# Antibody swaps against a Nitrosomonas toxin

Target, a toxin from Nitrosomonas: MPRFIVAPRAREDIKKIGRYTRKKWGGKQSDKYLRGLEQRFQWLTDNPRIGSNRDEIKEGYHSFLYEKHTVFYTVTTNGDVNIIGIVGPGQSLNKYFN

Starting antibody Fv, numbered sequentially along each chain: VH: EVQLVQSGAEVKKPGASVKVSCKASGYTDDLPKVYWVRQAPGQGLEWIGEIIIDENKTNFNEKFKSRATLTVDTSTSTAYLELSSLRSEDTAVYYCARGIGGRYWGQGTLVTVSS VL: DIQMTQSPSSLSASVGDRVTITCKASQNINSFLAWFQQKPGKAPKGLIRSASTLLSGVPSRFSGSGSGTDFTLTISSLQPEDFATYYCQQRYDYPLTFGQGTKVEIK

Modelled complex:
């Protein structure tokens, strides 16, 4: 049964998003945003190639856009979805991955 | 709960275009994809393609890519499939679907293409 | 394109029977497979996603198993409302192809 696994770096990214969105929008809107983000992780376990191919960053990388953030993931040989990073507006992809 | 209501049956001539609508009611925040399936009389299901609403990104069965257009009007919660250059073999019931694992389906729209 | 082949094409069974339908993929699709039920004149209805996960509201007599290329839908005790056509669909890679269907008829 495929599932999603949130890598340590992505867990930190989610925490940062939560702190930022809570400060900017308040707790209710921040919680809604974070729940929506997790629901999109669940969608990947249904159709893992729904996101865009990002092999130009690293072979096997995929991404999808959720609101203001780009979520990066891989699919393991067992079919599990590994959420590897979440990049927000104004962040450099090169700096984030290199 | 979510309901998907499609536009009514259409009769078209070869070479024409058809535009099928699919209106969602209810809570759709966790339904980011609309996909389309058709079924010719007495035949099985055929996946046409899908649109991911937030990304405005489409994925198509190559068979339809040059003739099909998928759009969404978020202000009316309505998705559209437009199929051009119709042929008699395009006669089918067209379905929209949403939700993980295909949870929600429209009632279907019969499109008949005849000379 | 990934081809999905169902077996059998049709079967006859009685209420209470155990029914098994198989679906074979032309290449490894891991566990990204869904099962659907369709009654005549009706839209399909999702039953199972990810090979074995029941959708909300689907009776527990339905179960799915398999990974890789070989998949099975089982109805442990067939009910009158289960006479329908069943389709598998791979959701591993585009296009998201369906099997040709298996018609389950009353004996």
């Amino acid at each position: 049964m495929p599932r999603f696994i949130v890598a340590p770096r992505a867990r930190e990214d989610i925490k940062k998003i939560g702190r930022y969105t809570r400060k900017k929008w308040g707790g209710k809107q921040s919680d809604k945003y974070l729940r929506g983000l997790e629901q999109r992780f669940q969608w990947l376990t249904d159709n893992p190639r729904i996101g865009s191919n990002r092999d130009e960053i690293k072979e096997g990388y995929h991404s999808f856009l959720y609101e203001k953030h780009t979520v990066f993931y891989t699919v393991t040989t067992n079919g599990d979805v590994n959420i590897i990073g979440i990049v927000g507006p104004g962040q450099s992809l090169n700096k984030y991955f290199n | 709960e979510v309901q998907l209501v499609q536009s009514g049956a259409e009769v078209k001539k070869p070479g024409a275009s058809v535009k099928v609508s699919c209106k969602a009611s209810g809570y759709t925040d966790d339904l980011p994809k609309v996909y389309w399936v058709r079924q010719a009389p007495g035949q099985g299901l055929e996946w046409i393609g899908e649109i991911i609403i937030d990304e405005n990104k489409t994925n198509f069965n190559e068979k339809f890519k040059s003739r099909a257009t998928l759009t969404v009007d978020t202000s009316t919660s309505t998705a559209y499939l437009e199929l051009s250059s119709l042929r008699s073999e395009d006669t089918a019931v067209y379905y929209c679907a949403r939700g993980i694992g295909g949870r929600y389906w429209g009632q279907g729209t019969l499109v008949t293409v005849s000379s | 394109d990934i081809q999905m082949t169902q077996s059998p094409s049709s079967l006859s069974a009685s209420v209470g029977d155990r029914v098994t339908i198989t679906c074979k993929a032309s290449q490894n699709i891991n566990s990204f497979l869904a099962w659907f039920q369709q009654k005549p004149g009706k839209a399909p209805k999702g039953l199972i996603r990810s090979a074995s996960t029941l959708l909300s509201g689907v009776p527990s007599r339905f179960s799915g198993s398999g990974s890789g290329t070989d998949f099975t839908l089982t109805i442990s005790s067939l009910q009158p409302e289960d006479f329908a056509t069943y389709y598998c669909q791979q959701r591993y890679d585009y296009p998201l192809t369906f099997g040709q269907g298996t018609k389950v008829e009353i004996k």

All structures and binding effects here are inferred by computation, not measured.

## Position 32 of each chain

Light F32 packs on target P2, T45, P48, V75 and G79. Is the F32Y mutant predicted to bind more tightly or more loosely than the starting design?

Result: More tightly, so it becomes the template, the best design so far. The ring keeps most of its packing and adds a hydrogen bond to the target G79 backbone, a likely source of the gain.

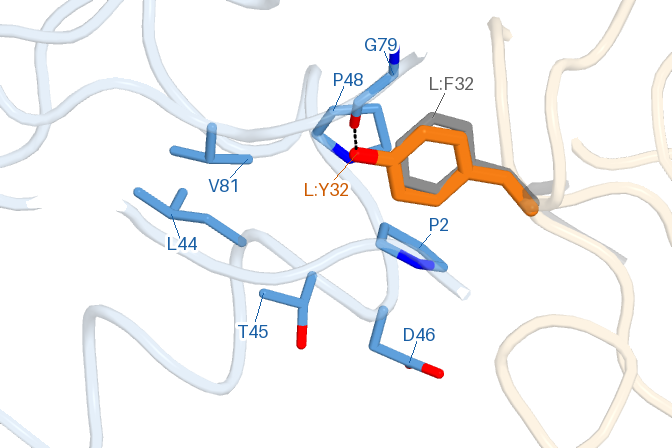
Light F32Y near target P2, T45, P48 and G79, with the old side chain gray, the new orange and the target blue. Throughout, dashed lines are the polar contacts of just the one model drawn; the text goes by what most predictions agree on, which may be fewer bonds.

Light Y32 now covers target P2, T45, D46, P48 and G79. Is any binding benefit expected from Y32R?

Result: None; it is a large predicted liability. No reliable pose emerges. A flexible, charged chain probably replaces the ring poorly.

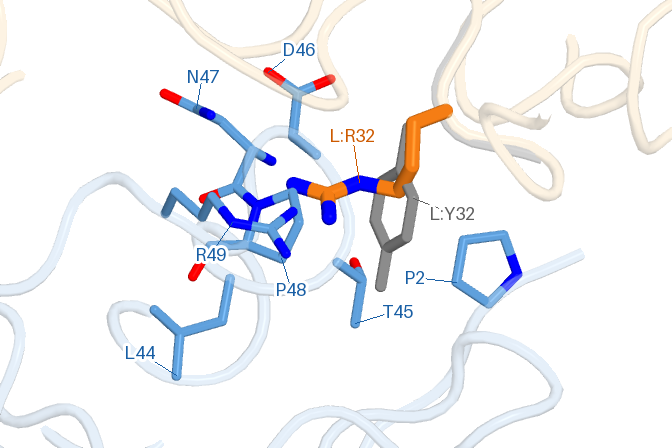
Light Y32R, laid onto the template's pose, near target P2, T45 and P48.

Heavy P32 rests on target R40 and W43. Is the P32F mutant predicted to be a poorer binder than the template?

Result: No, a better one, and it becomes the template. Phenylalanine keeps both contacts and reaches target I50, probably burying more hydrophobic surface.

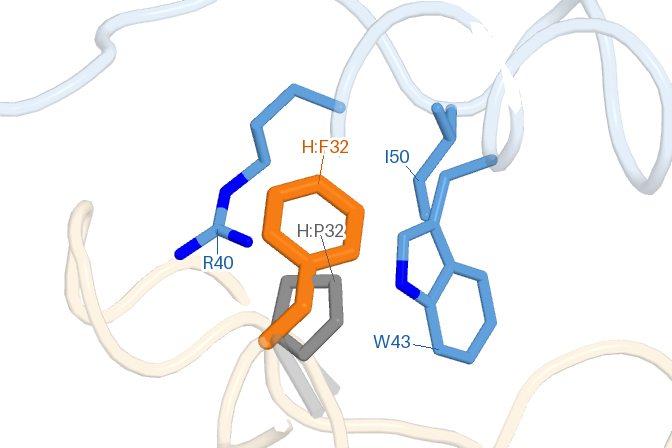
Heavy P32F with target R40, W43 and I50.

## Around target residues 40 to 49

Light R49, a framework residue, hydrogen-bonds to target Q42 and T45. Which way does predicted binding move with R49V?

Result: Downward. Valine only grazes target D46, and its short, nonpolar side chain cannot make those bonds, which likely explains the drop.

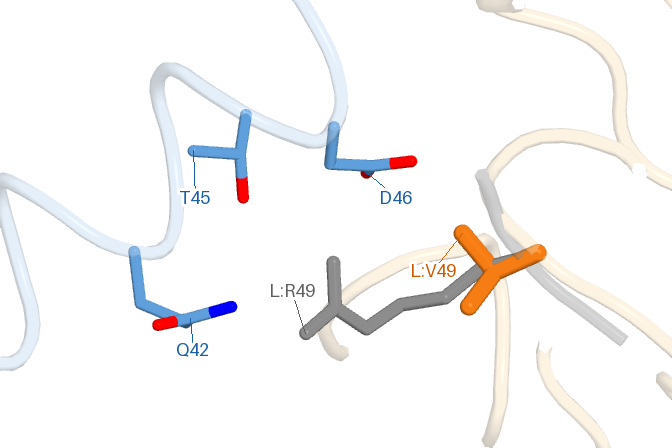
Light R49V with target Q42, T45 and D46.

Light N30 touches target G79 and bonds to the T77 backbone, while light Y32 bonds to the G79 backbone. Does N30Y with Y32F tighten or loosen modelled binding?

Result: Neither; it roughly matches the template, which stays. Both bonds vanish, but Y30 packs on target T77 and G79, perhaps compensating, and F32 keeps a ring on T45 and P48.

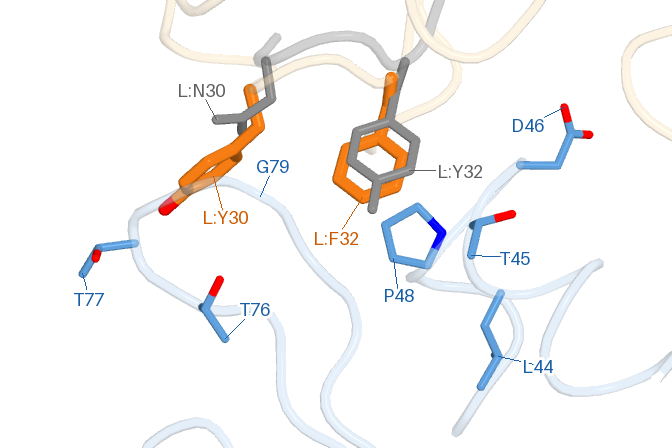
Light N30Y and Y32F near target T45, P48, T77 and G79.

Heavy D54 forms a salt bridge with target R40, and heavy G99 brushes W43. Is a benefit predicted from D54Y with G99M?

Result: No, the pair is a liability. Y54 trades the salt bridge for contacts with target Y66 and E67, while M99 gains nothing. Either swap could be responsible.

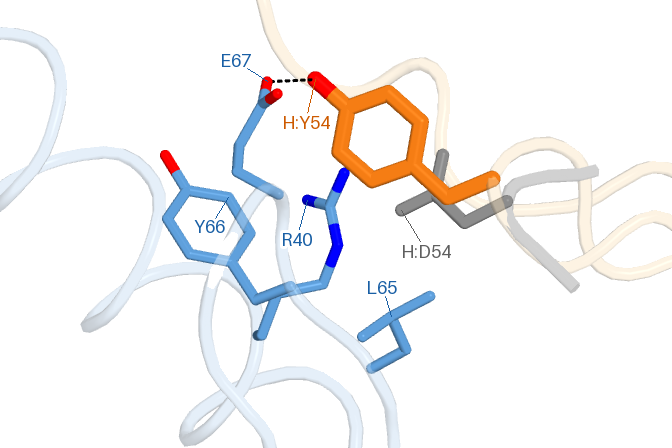
Heavy D54Y with target R40, Y66 and E67.

Heavy G99 makes only slight contact with target W43. Is a mutant with G99W alone expected to bind more poorly?

Result: Yes. Even tryptophan hardly reaches W43. The contacts don't explain the loss, though the loop may need glycine's flexibility.

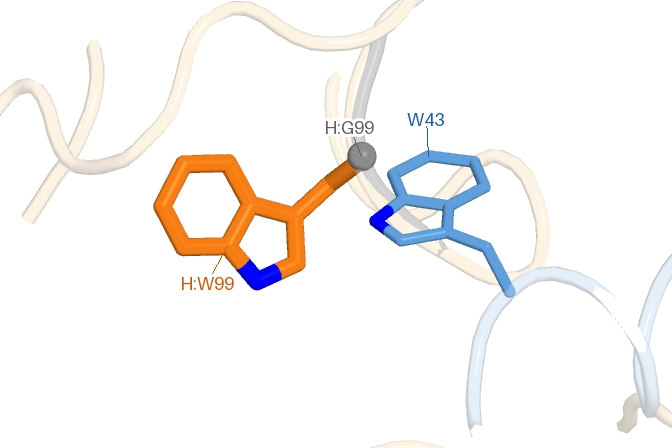
Heavy G99W with target W43.

Light Y32 still packs between target P2 and P48. Where does computed binding go with Y32R, now that the template carries heavy F32?

Result: Sharply downward, again without a dependable pose. The heavy-chain gain apparently cannot offset losing this ring.

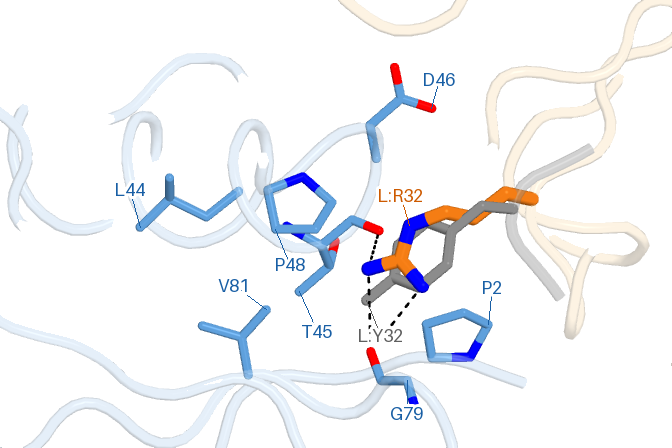
Light Y32R near target P2, T45, P48 and G79.

Heavy E55 touches target L65 and bonds to its backbone, and light Y32 spans P2 to P48 and G79. Is the mutant with heavy E55W and light Y32L a tighter or looser predicted binder?

Result: Far looser. W55 keeps the bond and adds target F64, but L32 holds only P48. Leucine is the likelier cause, although neither swap is tested alone.

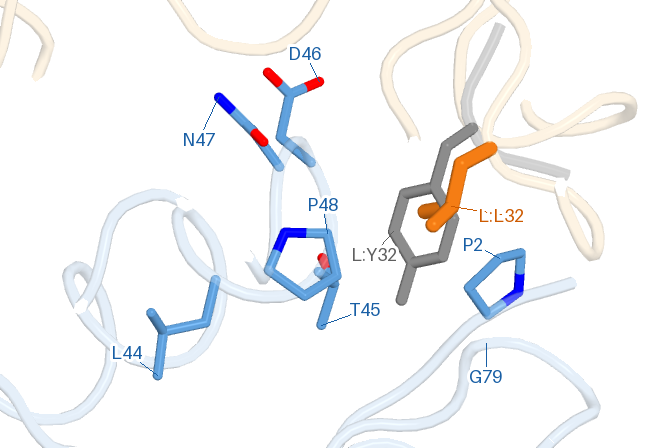
Light Y32L near target P2, T45, P48 and G79.

Heavy G101 bonds through its backbone to target D46, and light R49 bonds to Q42 and T45. Does the model show any benefit from heavy G101D with light R49S?

Result: None; the pair is a severe liability. D101 keeps its bond but brings a negative charge beside target D46, and S49 has no lasting contact. Repulsion and lost bonds may both contribute.

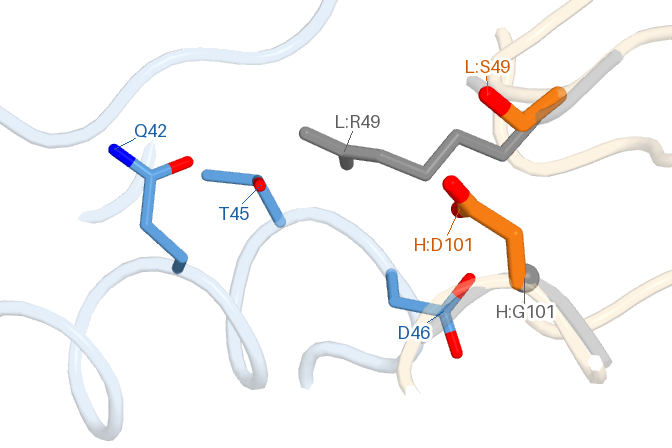
Heavy G101D and light R49S with target Q42, T45 and D46.

## The target's loops and nearby surfaces

Light Y92 packs on target R49 and bonds to it through its own backbone. Is Y92S predicted to make a poorer binder?

Result: No, a roughly equivalent one, and the template stays. Serine just skims target P48 and R49, suggesting this ring contributes little.

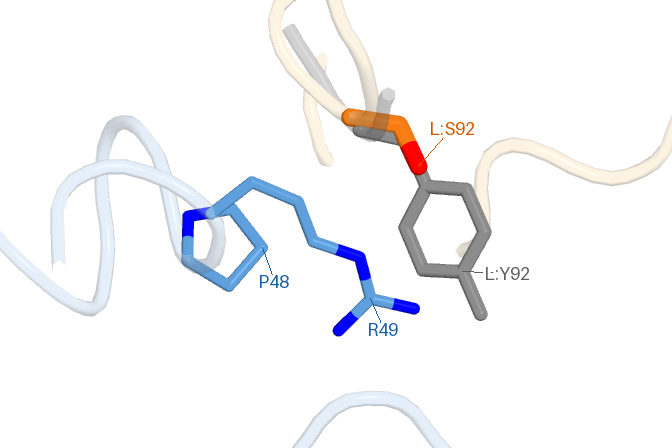
Light Y92S with target P48 and R49.

Heavy K57 bonds to target S52 and the I50 backbone, and light N30 contacts T77 and G79. Which way does predicted binding move with heavy K57R and light N30Y?

Result: Upward, and both swaps enter the template. R57 keeps the bonds and adds packing on target G51 and S52, while Y30 lies on N78 and G79. Heavy D30 also gains a salt bridge to target R40. Broader packing may help, but the credit cannot be divided.

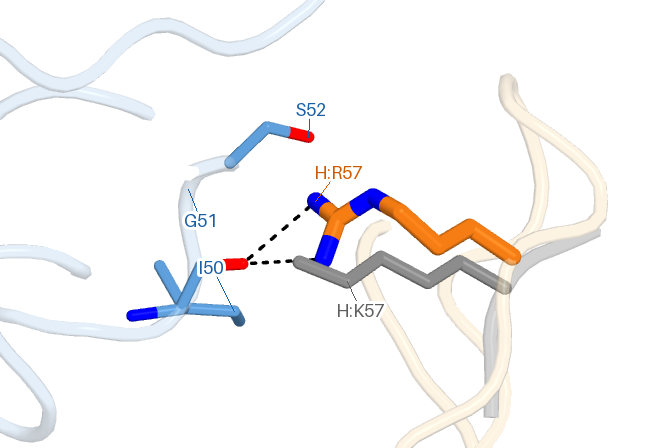
Heavy K57R with target I50, G51 and S52.

Heavy D30 pairs with target R40, and light Y32 keeps its broad contact around P48. Does heavy D30H with light Y32T tighten or loosen computed binding?

Result: It loosens it greatly. H30 gives up the salt bridge, T32 touches only target P48, and neighboring bonds to T45 and D46 disappear. The pattern resembles other losses of the ring, though H30 may share the blame.

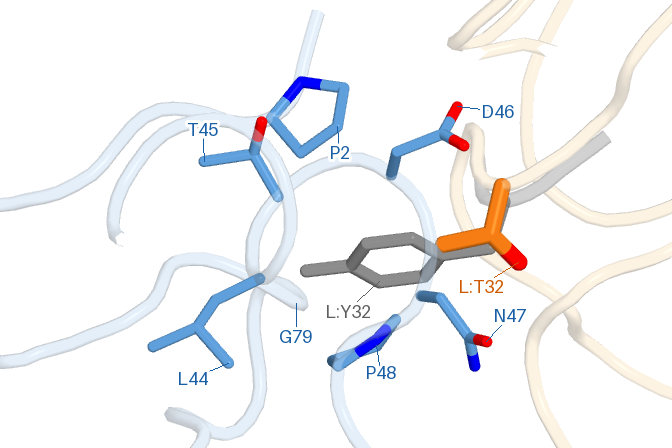
Light Y32T near target P2, T45, P48 and G79.

Light D93 forms a salt bridge with target R49. Is any benefit expected from D93G?

Result: No benefit and no harm, so the template stays. Glycine makes no stable contact; the bridge may be worth little because water competes for both charges.

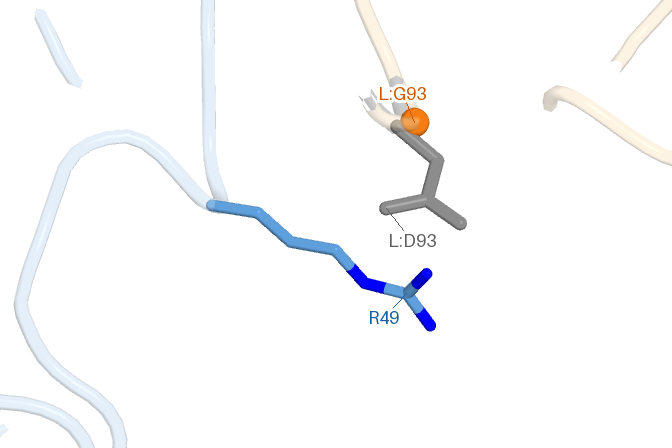
Light D93G with target R49.

Heavy R57 contacts target I50, G51 and S52, and light R49 bonds to T45. Is the mutant with heavy R57N and light R49K a poorer predicted binder?

Result: Yes. N57 only brushes target S52, and K49 only D46. Arginine's reach and multiple hydrogen-bond donors may matter at either site or both.

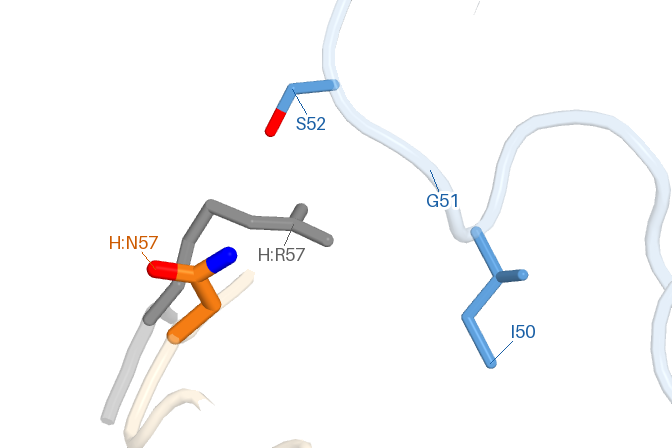
Heavy R57N with target I50, G51 and S52.

Light S50 packs on target P2 and bonds to the T45 backbone. Where does modelled binding go with S50A?

Result: Nowhere; it stays about flat, and the template stands. Alanine keeps the P2 contact without the bond, so the hydroxyl seems dispensable.

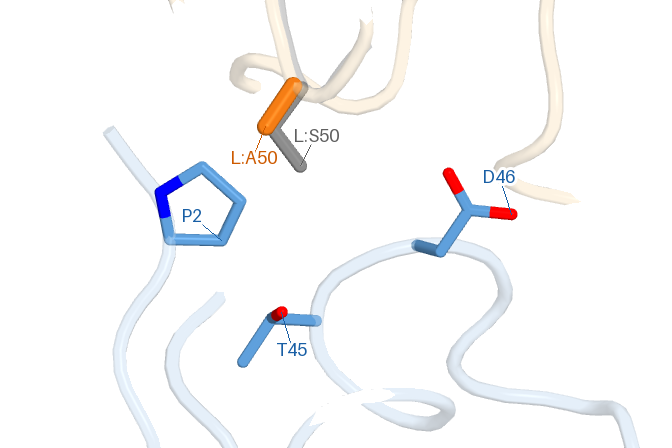
Light S50A with target P2, T45 and D46.

Light Y32 packs on target P2, T45, D46, P48 and G79, now alongside light Y30. Is Y32R predicted to bind more tightly or more loosely in this setting?

Result: Far more loosely. This time arginine has a pose, bonding to the target T45 and G79 backbones but packing only on P2 and P48. Hydrogen bonds apparently cannot replace the ring's broad contact.

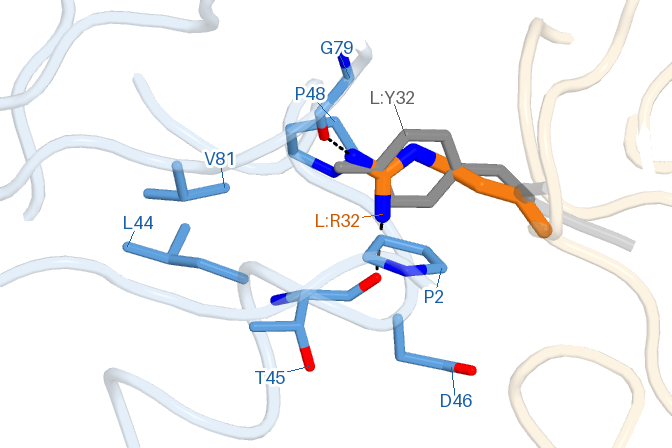
Light Y32R near target P2, T45, P48 and G79.

Heavy D29 has no consistent target contact, and heavy I52 packs on target I50. Is a benefit predicted from D29L with I52L?

Result: No benefit, no harm, and neither swap is kept. L29 reaches target R35 and Q39, and L52 stays on I50. Heavy D30 loses its salt bridge, perhaps offsetting the added contacts.

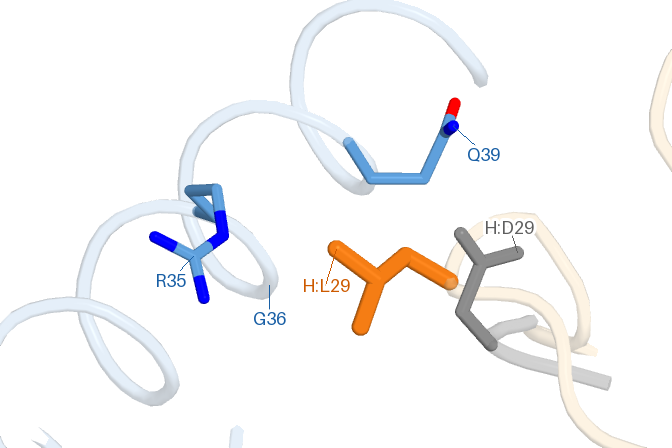
Heavy D29L with target R35, G36 and Q39.

## What the target asks of a binder

The best design carries heavy P32F and K57R with light N30Y and F32Y. It has a confidently modelled interface and is predicted to bind far better than the start.

Its sequence: VH: EVQLVQSGAEVKKPGASVKVSCKASGYTDDLFKVYWVRQAPGQGLEWIGEIIIDENRTNFNEKFKSRATLTVDTSTSTAYLELSSLRSEDTAVYYCARGIGGRYWGQGTLVTVSS VL: DIQMTQSPSSLSASVGDRVTITCKASQNIYSYLAWFQQKPGKAPKGLIRSASTLLSGVPSRFSGSGSGTDFTLTISSLQPEDFATYYCQQRYDYPLTFGQGTKVEIK

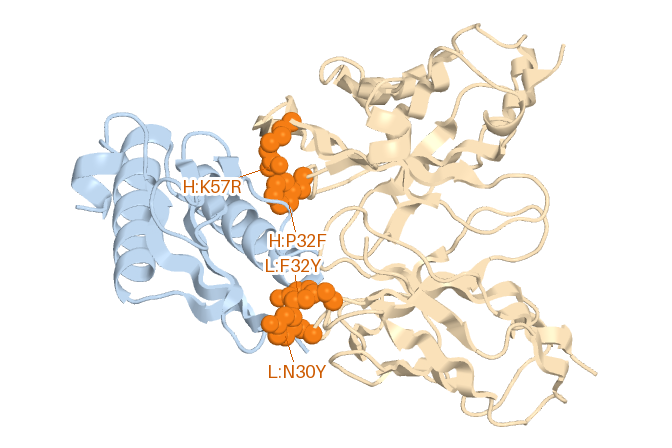
The final complex, with the target pale blue, the binder pale orange and the changed side chains as orange spheres.

The predictions favor an aromatic ring at position 32 of each chain: light tyrosine against target P2, T45, P48 and G79, and heavy phenylalanine against R40, W43 and I50. They also favor keeping light R49 within bonding reach of target T45. Heavy R57, on target I50 to S52, and light Y30, on N78 and G79, are supported as a pair. Light S50, Y92 and D93 each tolerate a smaller side chain.

The predictions argue against arginine at light 32, valine at light 49 and bulk at heavy 99. On the weaker evidence of paired swaps, they also discourage leucine or threonine at light 32 and a negative charge beside target D46.